Scientist: The target surface on ribosome-binding factor A spans an exposed strand, the loop leading into it and the neighbouring helices. A 71-residue minibinder covers it.

Target: MAKHRSNRLAETLKQEISQLIREELKDPRIGFVTVTSVEVADDLGNAKVYVSVLGDSQQAKDSLDALKRAAGFVRSEIGKRVRLRHAPEIVFKYDTSIEHGAHIAQLLRGVKQEEEKDEGESHDQ

Starting binder: HVEIDVEIDEERLDDGLLRLSAVIFIRFPREGRVVEEIEEIVGNTREDPERARRLLRLFIALTIAYVLRRQ

This is the structural model for those sequences.
């Protein structure tokens, strides 16, 4: 019984938090981020918000730190939007699921370096 | 069959900051219904706009692939 309610809340929070991050957070330290999932505790007091970040380790850390600093704001806004008597505490967590694509991004950067070499070879002007 | 729509927004802010965002709508046919998943990406950057757009497109593709694998 509690699992069904926490799962339904998690789905709602994922949608609302994702929209809130896109609409309200203009912090330049937040690189490319997306919310991948939300897990809500059975007592509904805590929500883990998993985020993926495109970028190197430092950019990911900076983005996550900025999101963590915004957690209180996010909690407040979510309480209004979802009509919760007591909004869950928001904890942002790093998710590596899409981060396999960070490896792919490095491979694409390697392809770009090869393109620059090809352009350099045509530099025989 | 799966239907995917992407809405991209780009906003130039003061001081050279570029804000990019995307909303991805992924619609799965399920037993006479359509189940819709919505994924949102936001990014702020001072990088070259063309590189930033390429990175956004990459992240969109990776996000779609991730959602599809979970199905």
């Amino acid at each position: 019984m509690a699992k069904h309610r926490s799962n339904r809340l998690a789905e709602t929070l994922k949608q609302e938090i994702s929209q809130l991050i896109r609409e309200e957070l203009k912090d330049p330290r937040i690189g490319f981020v997306t919310v991948t999932s939300v897990e809500v505790a059975d007592d509904l007091g805590n929500a883990k918000v998993y985020v993926s970040v495109l970028g190197d380790s430092q950019q990911a850390k900076d983005s996550l730190d900025a999101l963590k600093r915004a957690a209180g704001f996010v909690r407040s806004e979510i309480g209004k939007r979802v009509r919760l008597r007591h909004a869950p505490e928001i904890v942002f967590k790093y998710d590596t699921s899409i981060e396999h694509g960070a490896h792919i991004a490095q491979l694409l950067r390697g392809v770009k370096q090869e393109e620059e070499k090809d352009e350099g070879e045509s530099h025989d002007q | 069959h799966v239907e995917i729509d992407v809405e991209i927004d780009e906003e130039r802010l003061d001081d050279g900051l570029l804000r990019l965002s995307a909303v991805i709508f992924i619609r799965f046919p399920r037993e006479g219904r359509v189940v819709e998943e919505i994924e949102e990406i936001v990014g702020n950057t001072r990088e070259d706009p063309e590189r930033a757009r390429r990175l956004l497109r990459l992240f969109i593709a990776l996000t779609i692939a991730y959602v599809l694998r979970r199905q």

What holds them together?

Colleague: The binder's third strand makes backbone hydrogen bonds to target Ile30, Val33 and Thr34, while its helix covers target Phe32, Leu54 and Ile98. All structures and changes in binding here are predictions, not measurements. Each variant is compared with its parent, the best design so far.

Scientist: What do Arg19→Gln and Leu55→Trp do in the binder?

Colleague: Arg19 hydrogen-bonds to the backbone of target Arg22 and Leu25, and Leu55 rests on target Phe32 and Leu54. The modelled interaction is essentially unchanged, so the parent stays. Gln19 trades target Leu25 for Lys26, and Trp55 also reaches target Gly55, with no net benefit.

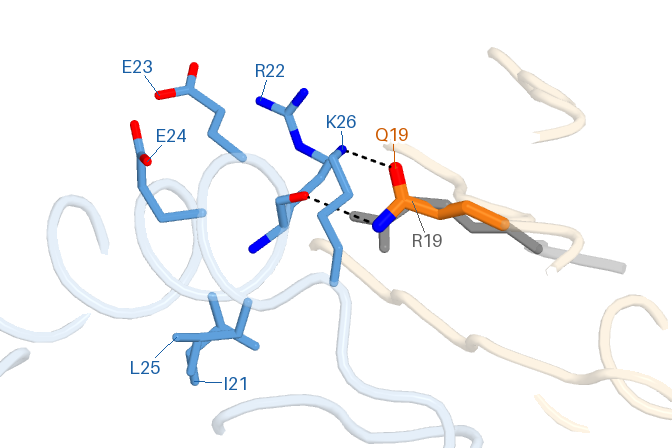
Arg19→Gln near target Arg22, Leu25 and Lys26, with the old side chain gray, the new one orange and target residues blue. Throughout, dashed lines are the polar contacts of just the one model drawn; the text counts only contacts that most of the models share.

Scientist: And Arg33→Glu with Glu39→Phe?

Colleague: Arg33 has no steady contact, while Glu39 forms a salt bridge with target Lys14. The modelled interaction gets stronger, and both edits carry forward. Phe39 lies against target Lys14 and Thr36, and binder Ile38 gains a backbone hydrogen bond to that lysine. Glu33 finds no partner, so the ring's packing is the likelier cause, though it isn't isolated.

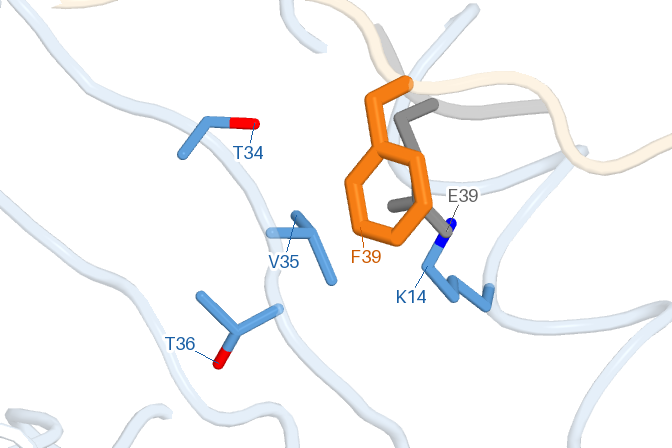
Glu39→Phe beside target Lys14 and Thr36.

Scientist: What about Glu40→Gln alone?

Colleague: Glu40 touches target Ser18 and Gln19, pairs with Arg22 and bonds through its backbone to Thr34. Predicted binding strengthens, making this the parent. Gln40 replaces the salt bridge with hydrogen bonds to target Arg22 and Gln15, and binder Ile38 also engages Gln15. An amide both donates and accepts hydrogen bonds, which may suit this polar helix face.

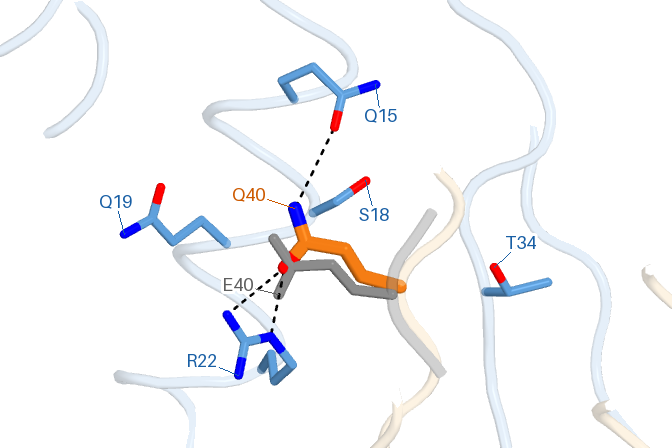
Glu40→Gln among target Gln15, Ser18 and Arg22.

Scientist: Suppose Phe39→Ser comes with Phe59→Arg.

Colleague: Phe39 covers target Lys14 and Thr36, and Phe59 nestles among target Phe32, Val33, Thr34, Ser52, Val53, Leu54 and Ile98. The modelled interaction gets far weaker, and no reliable bound arrangement emerges. Burying a charge in that largely nonpolar patch is probably costly, though losing Phe39 may contribute.

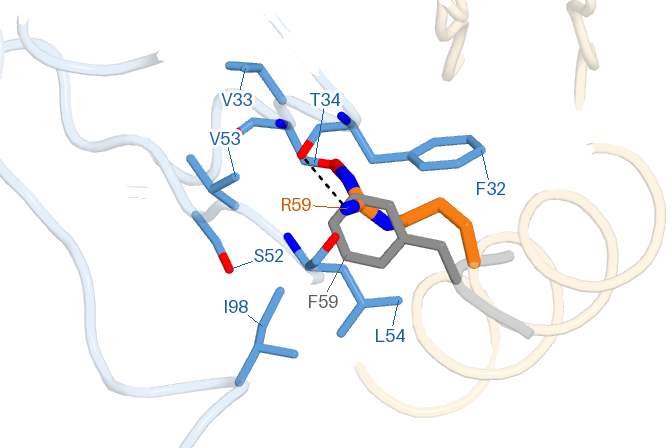
Phe59→Arg with target Phe32, Thr34 and Leu54.

Scientist: How do Ser21→Asp, Phe39→Asp and Gln40→Val fare?

Colleague: Ser21 touches target Arg22, Phe39 lies on target Lys14 and Thr36, and Gln40 bonds to target Gln15 and Arg22. Predicted binding weakens. Asp21 still touches Arg22, and binder Asp39 and Glu37 form salt bridges with Lys14, but Val40 cannot make the amide's bonds, and binder Ile38 loses Gln15. The new charge pairs apparently fail to compensate.

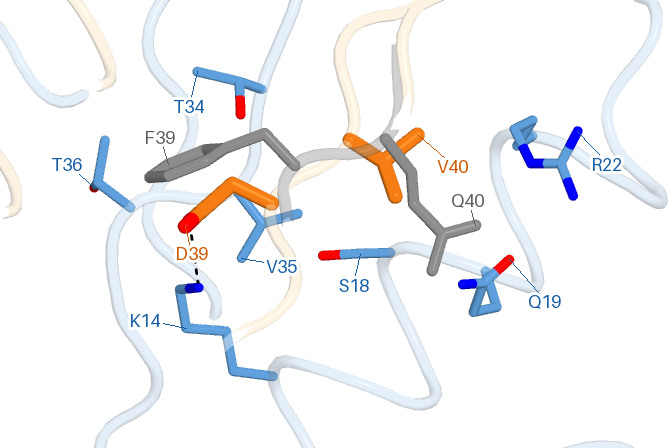
Gln40→Val and Phe39→Asp near target Lys14, Ser18 and Arg22.

Scientist: And Ser21→Asp paired with Phe59→His?

Colleague: Ser21 leans on target Arg22, and Phe59 fills the patch around target Phe32. The modelled interaction becomes much weaker. Asp21 forms a salt bridge with Arg22, which loses its bond to binder Gln40. His59 hydrogen-bonds to target Thr34 and the Phe32 backbone, but misses Ser52, Val53 and Ile98. A smaller, polar ring probably fills the patch poorly.

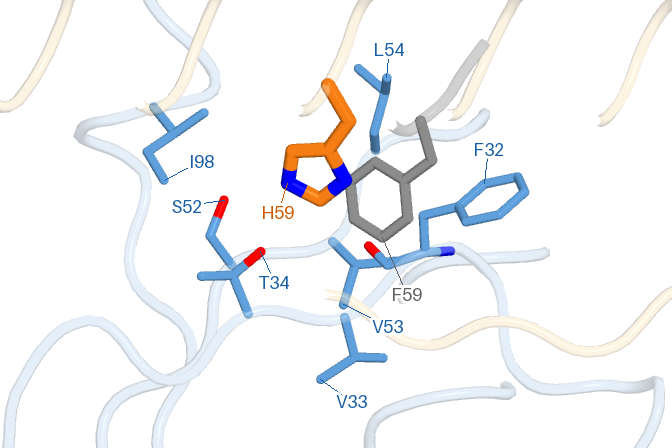
Phe59→His among target Phe32, Thr34, Ser52 and Ile98.

Scientist: What happens with Phe39→Leu and Ile41→Thr?

Colleague: Phe39 sits on target Lys14 and Thr36, while Ile41 only grazes target Arg22 and Phe32 through Thr34. Predicted binding weakens sharply. Leu39 shifts to target Thr34, and Thr41 bonds to that threonine and the target's Val33 backbone. Binder Gln40 loses its bonds to target Gln15 and Thr34, suggesting that the strand's alignment is disturbed.

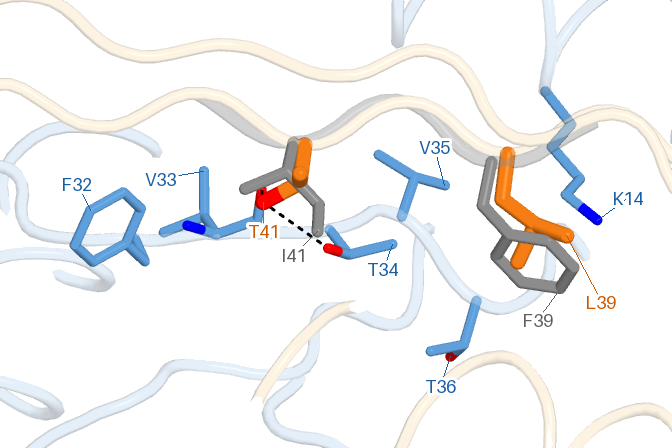
Phe39→Leu and Ile41→Thr with target Lys14, Val33 and Thr34.

Scientist: And Phe39→Ile with Val42→Ile?

Colleague: Phe39 has those same partners, and Val42 meets target Ile21 and Arg22 while pairing backbones with Val33. The modelled interaction gets weaker. Ile42 preserves valine's contacts, but Ile39 merely brushes target Thr34, and binder Gln40 loses its bond to target Gln15. Removing the ring looks like the main cost.

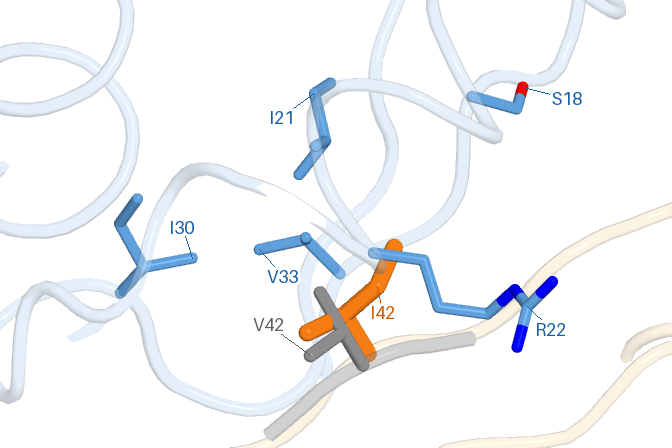
Val42→Ile beside target Ile21, Arg22 and Val33.

Scientist: What comes of Glu31→Gly and Thr63→Ile?

Colleague: Glu31 is in a loop without lasting target contact, and Thr63 touches target Ile98. Predicted binding grows stronger, and both edits join the parent. Ile63 settles against target Thr34, while Gly31 contacts nothing steadily. More nonpolar bulk beside binder Phe59 may help, but so might glycine's freedom in the loop.

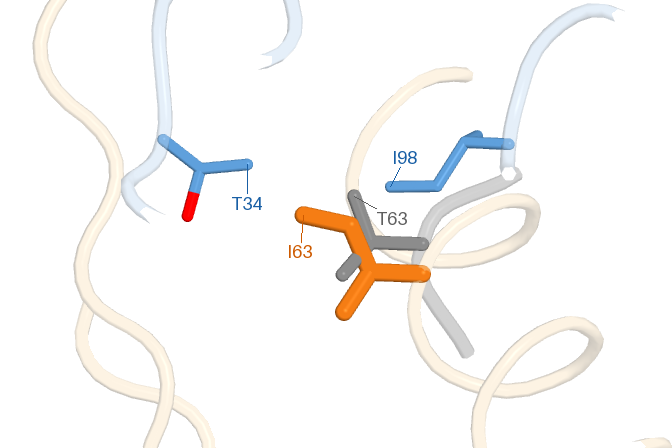
Thr63→Ile with target Thr34 and Ile98.

Scientist: How about Ile38→Asn?

Colleague: Ile38 rests on target Gln15 and bonds to it through its own backbone. The modelled interaction holds about level, so Ile38 stays. Asn38 makes a backbone bond to target Lys14 instead, perhaps an even exchange.

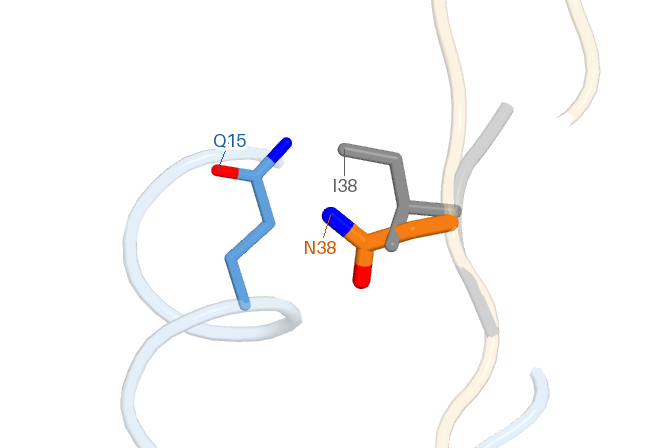
Ile38→Asn beside target Gln15.

Scientist: What if Ser21→Asp and Phe59→His come with Arg69→Glu?

Colleague: Ser21 touches target Arg22, Phe59 its usual patch, now without target Ile98, and Arg69 target Gly101. Predicted binding is far weaker. Asp21 again pairs with Arg22, but His59 keeps only target Phe32, Val33 and Leu54, and Glu69 has no steady partner. Binder Leu55 also loses Leu54, so looser helix packing is a plausible cause.

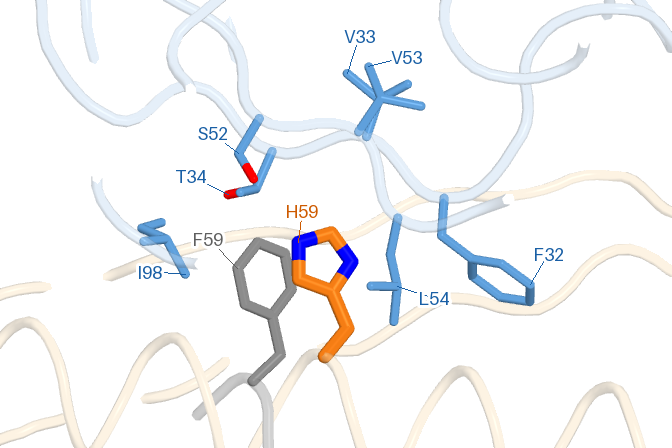
Phe59→His near target Phe32, Val33 and Leu54.

Scientist: And Phe39→Ser with Phe59→Glu?

Colleague: In this parent Phe39 touches target Lys14, and Phe59 spans the target strands carrying Val33 and Ser52. The modelled interaction weakens greatly, leaving no dependable placement for the binder. Either charge at position 59 seems unwelcome, although both variants also lack Phe39.

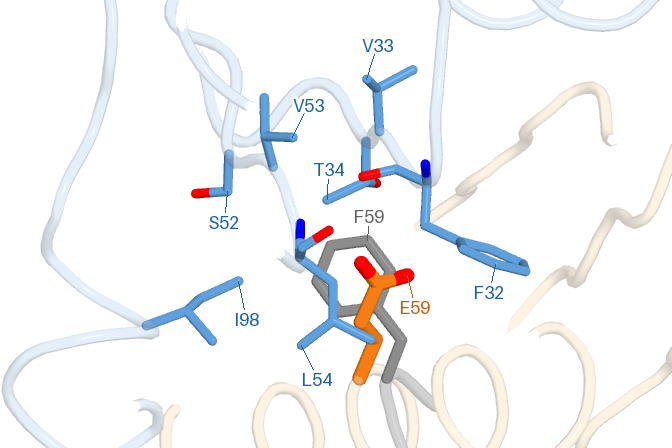
Phe59→Glu, with the variant laid onto the parent's pose, near target Phe32, Val33 and Ser52.

Scientist: What do Ile38→Met and Phe59→Tyr give?

Colleague: Ile38 engages target Gln15, and Phe59 occupies the same patch. Predicted binding gets weaker. Met38 touches Gln15 without the backbone bond, while Tyr59 hydrogen-bonds to target Ser52 but loses Val53. The new bonds may not repay burying a hydroxyl, though Met38 could share the blame.

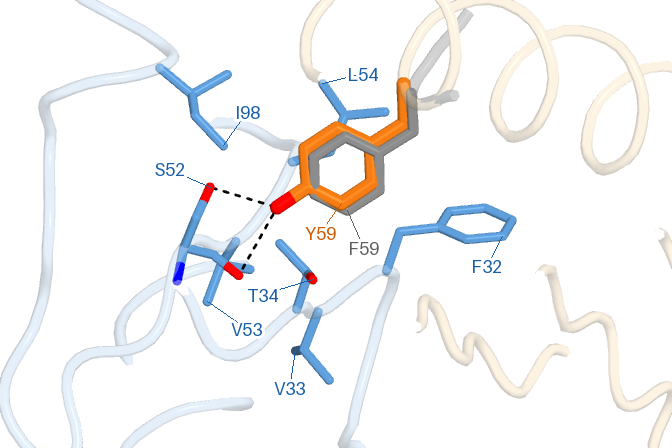
Phe59→Tyr among target Phe32, Ser52 and Val53.

Scientist: And Glu47→Ile, Phe59→Leu and Ile63→Thr together?

Colleague: Glu47 has no regular partner, Phe59 bridges the two target strands, and Ile63 meets target Thr34. The modelled interaction is much weaker. Ile47 stays unengaged, Leu59 retains only target Phe32 and Leu54, and Thr63 just skims target Thr34 and Ile98. Being nonpolar is probably not enough at position 59, although the reversal at 63 clouds that reading.

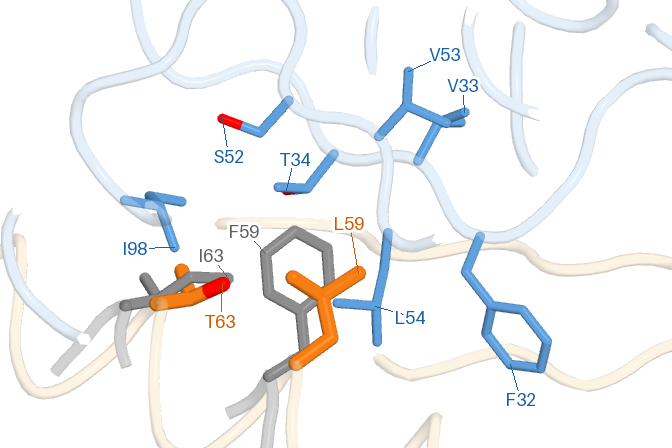
Phe59→Leu and Ile63→Thr with target Phe32, Thr34, Leu54 and Ile98.

Scientist: What about Asp5→Glu, Leu17→Arg and Arg46→Asn?

Colleague: Only Leu17 has a steady contact, with target Pro28. Predicted binding hardly changes, and the parent stays. Arg17 still lies on Pro28 and adds a hydrogen bond to its backbone, while the other two remain unengaged. Arginine's long carbon chain may stand in for leucine.

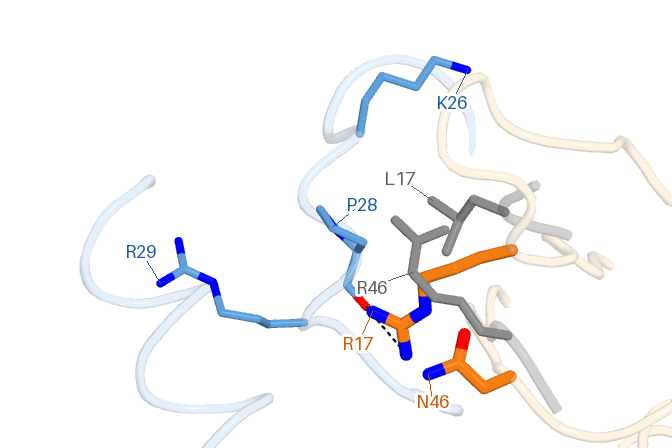
Leu17→Arg and Arg46→Asn with target Lys26, Pro28 and Arg29.

Scientist: And Leu17→Arg with Gln40→Arg?

Colleague: Leu17 rests on target Pro28, and Gln40 engages target Gln15, Ser18, Gln19, Arg22 and Thr34. The modelled interaction gets far weaker. Arg17 scarcely reaches Pro28, and Arg40 keeps only Ser18 and the backbone bond to Thr34. Binder Val42 loses target Ile21, and binder Asn44 loses one bond to target Ile30. Since the previous variant tolerates Arg17, suspicion falls on Arg40, a bulky positive residue near target Arg22.

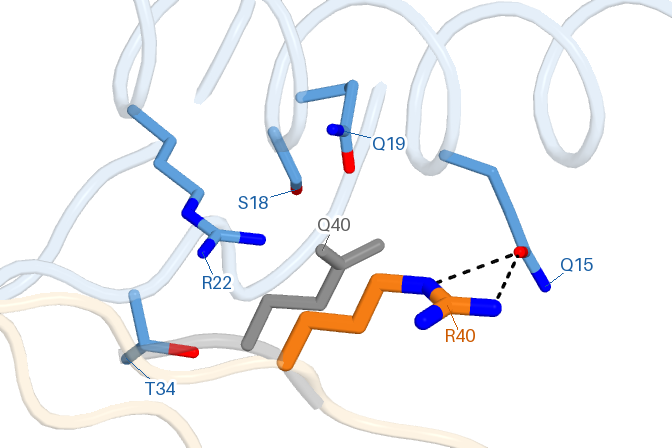
Gln40→Arg among target Gln15, Ser18 and Arg22.

Scientist: How do Glu11→Arg, Ala61→Arg and Ala65→Glu turn out?

Colleague: None of the old residues touches the target consistently. The modelled interaction gets stronger, and all three edits are kept. Arg11 and Glu65 have no steady partners, and Arg61 approaches target Arg109, a like charge. These contacts don't explain the gain.

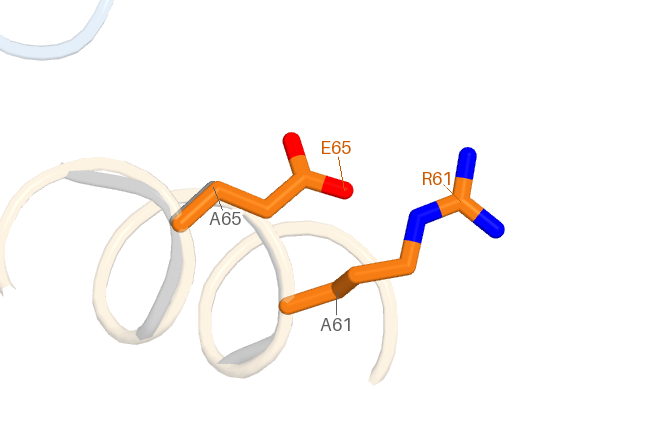
Ala61→Arg and Ala65→Glu, with no target residue close enough to draw.

Scientist: Which design is best overall?

Colleague: That one, with predicted binding far stronger than at the start and a confidently modelled interface. It carries Glu11→Arg, Glu31→Gly, Arg33→Glu, Glu39→Phe, Glu40→Gln, Ala61→Arg, Thr63→Ile and Ala65→Glu.

Final binder: HVEIDVEIDERRLDDGLLRLSAVIFIRFPRGGEVVEEIFQIVGNTREDPERARRLLRLFIRLIIEYVLRRQ

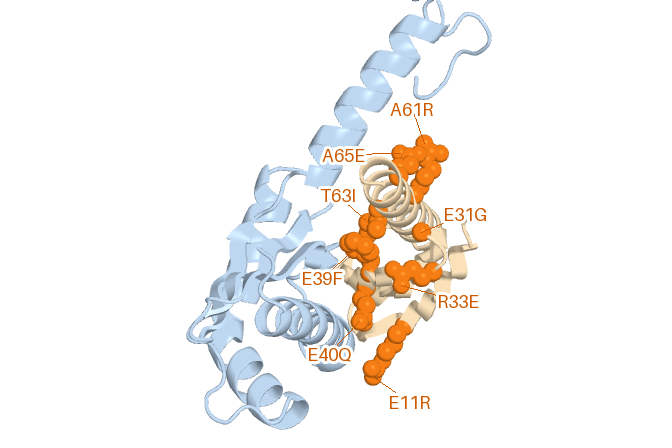
The whole final complex, with the target pale blue, the binder pale orange and side chains that differ from the start as orange spheres.

Scientist: So what does this target want from a binder?

Colleague: The predictions favor a strand anchored by backbone bonds from binder positions 40, 42 and 44. They prefer phenylalanine at 39, against target Lys14 and Thr36, and glutamine at 40, bridging target Gln15 and Arg22. That glutamine is the only gain traced to a single edit.

On the binder's helix, they favor phenylalanine at 59, with leucines at 55 and 56 over target Phe32 and possibly isoleucine at 63 against target Thr34. Every variant replacing Phe39 or Phe59 weakens predicted binding, though always alongside other edits. The predictions argue against valine or arginine at 40, against charged, polar or smaller side chains at 59, and against giving up either ring's packing to gain a salt bridge or hydrogen bond.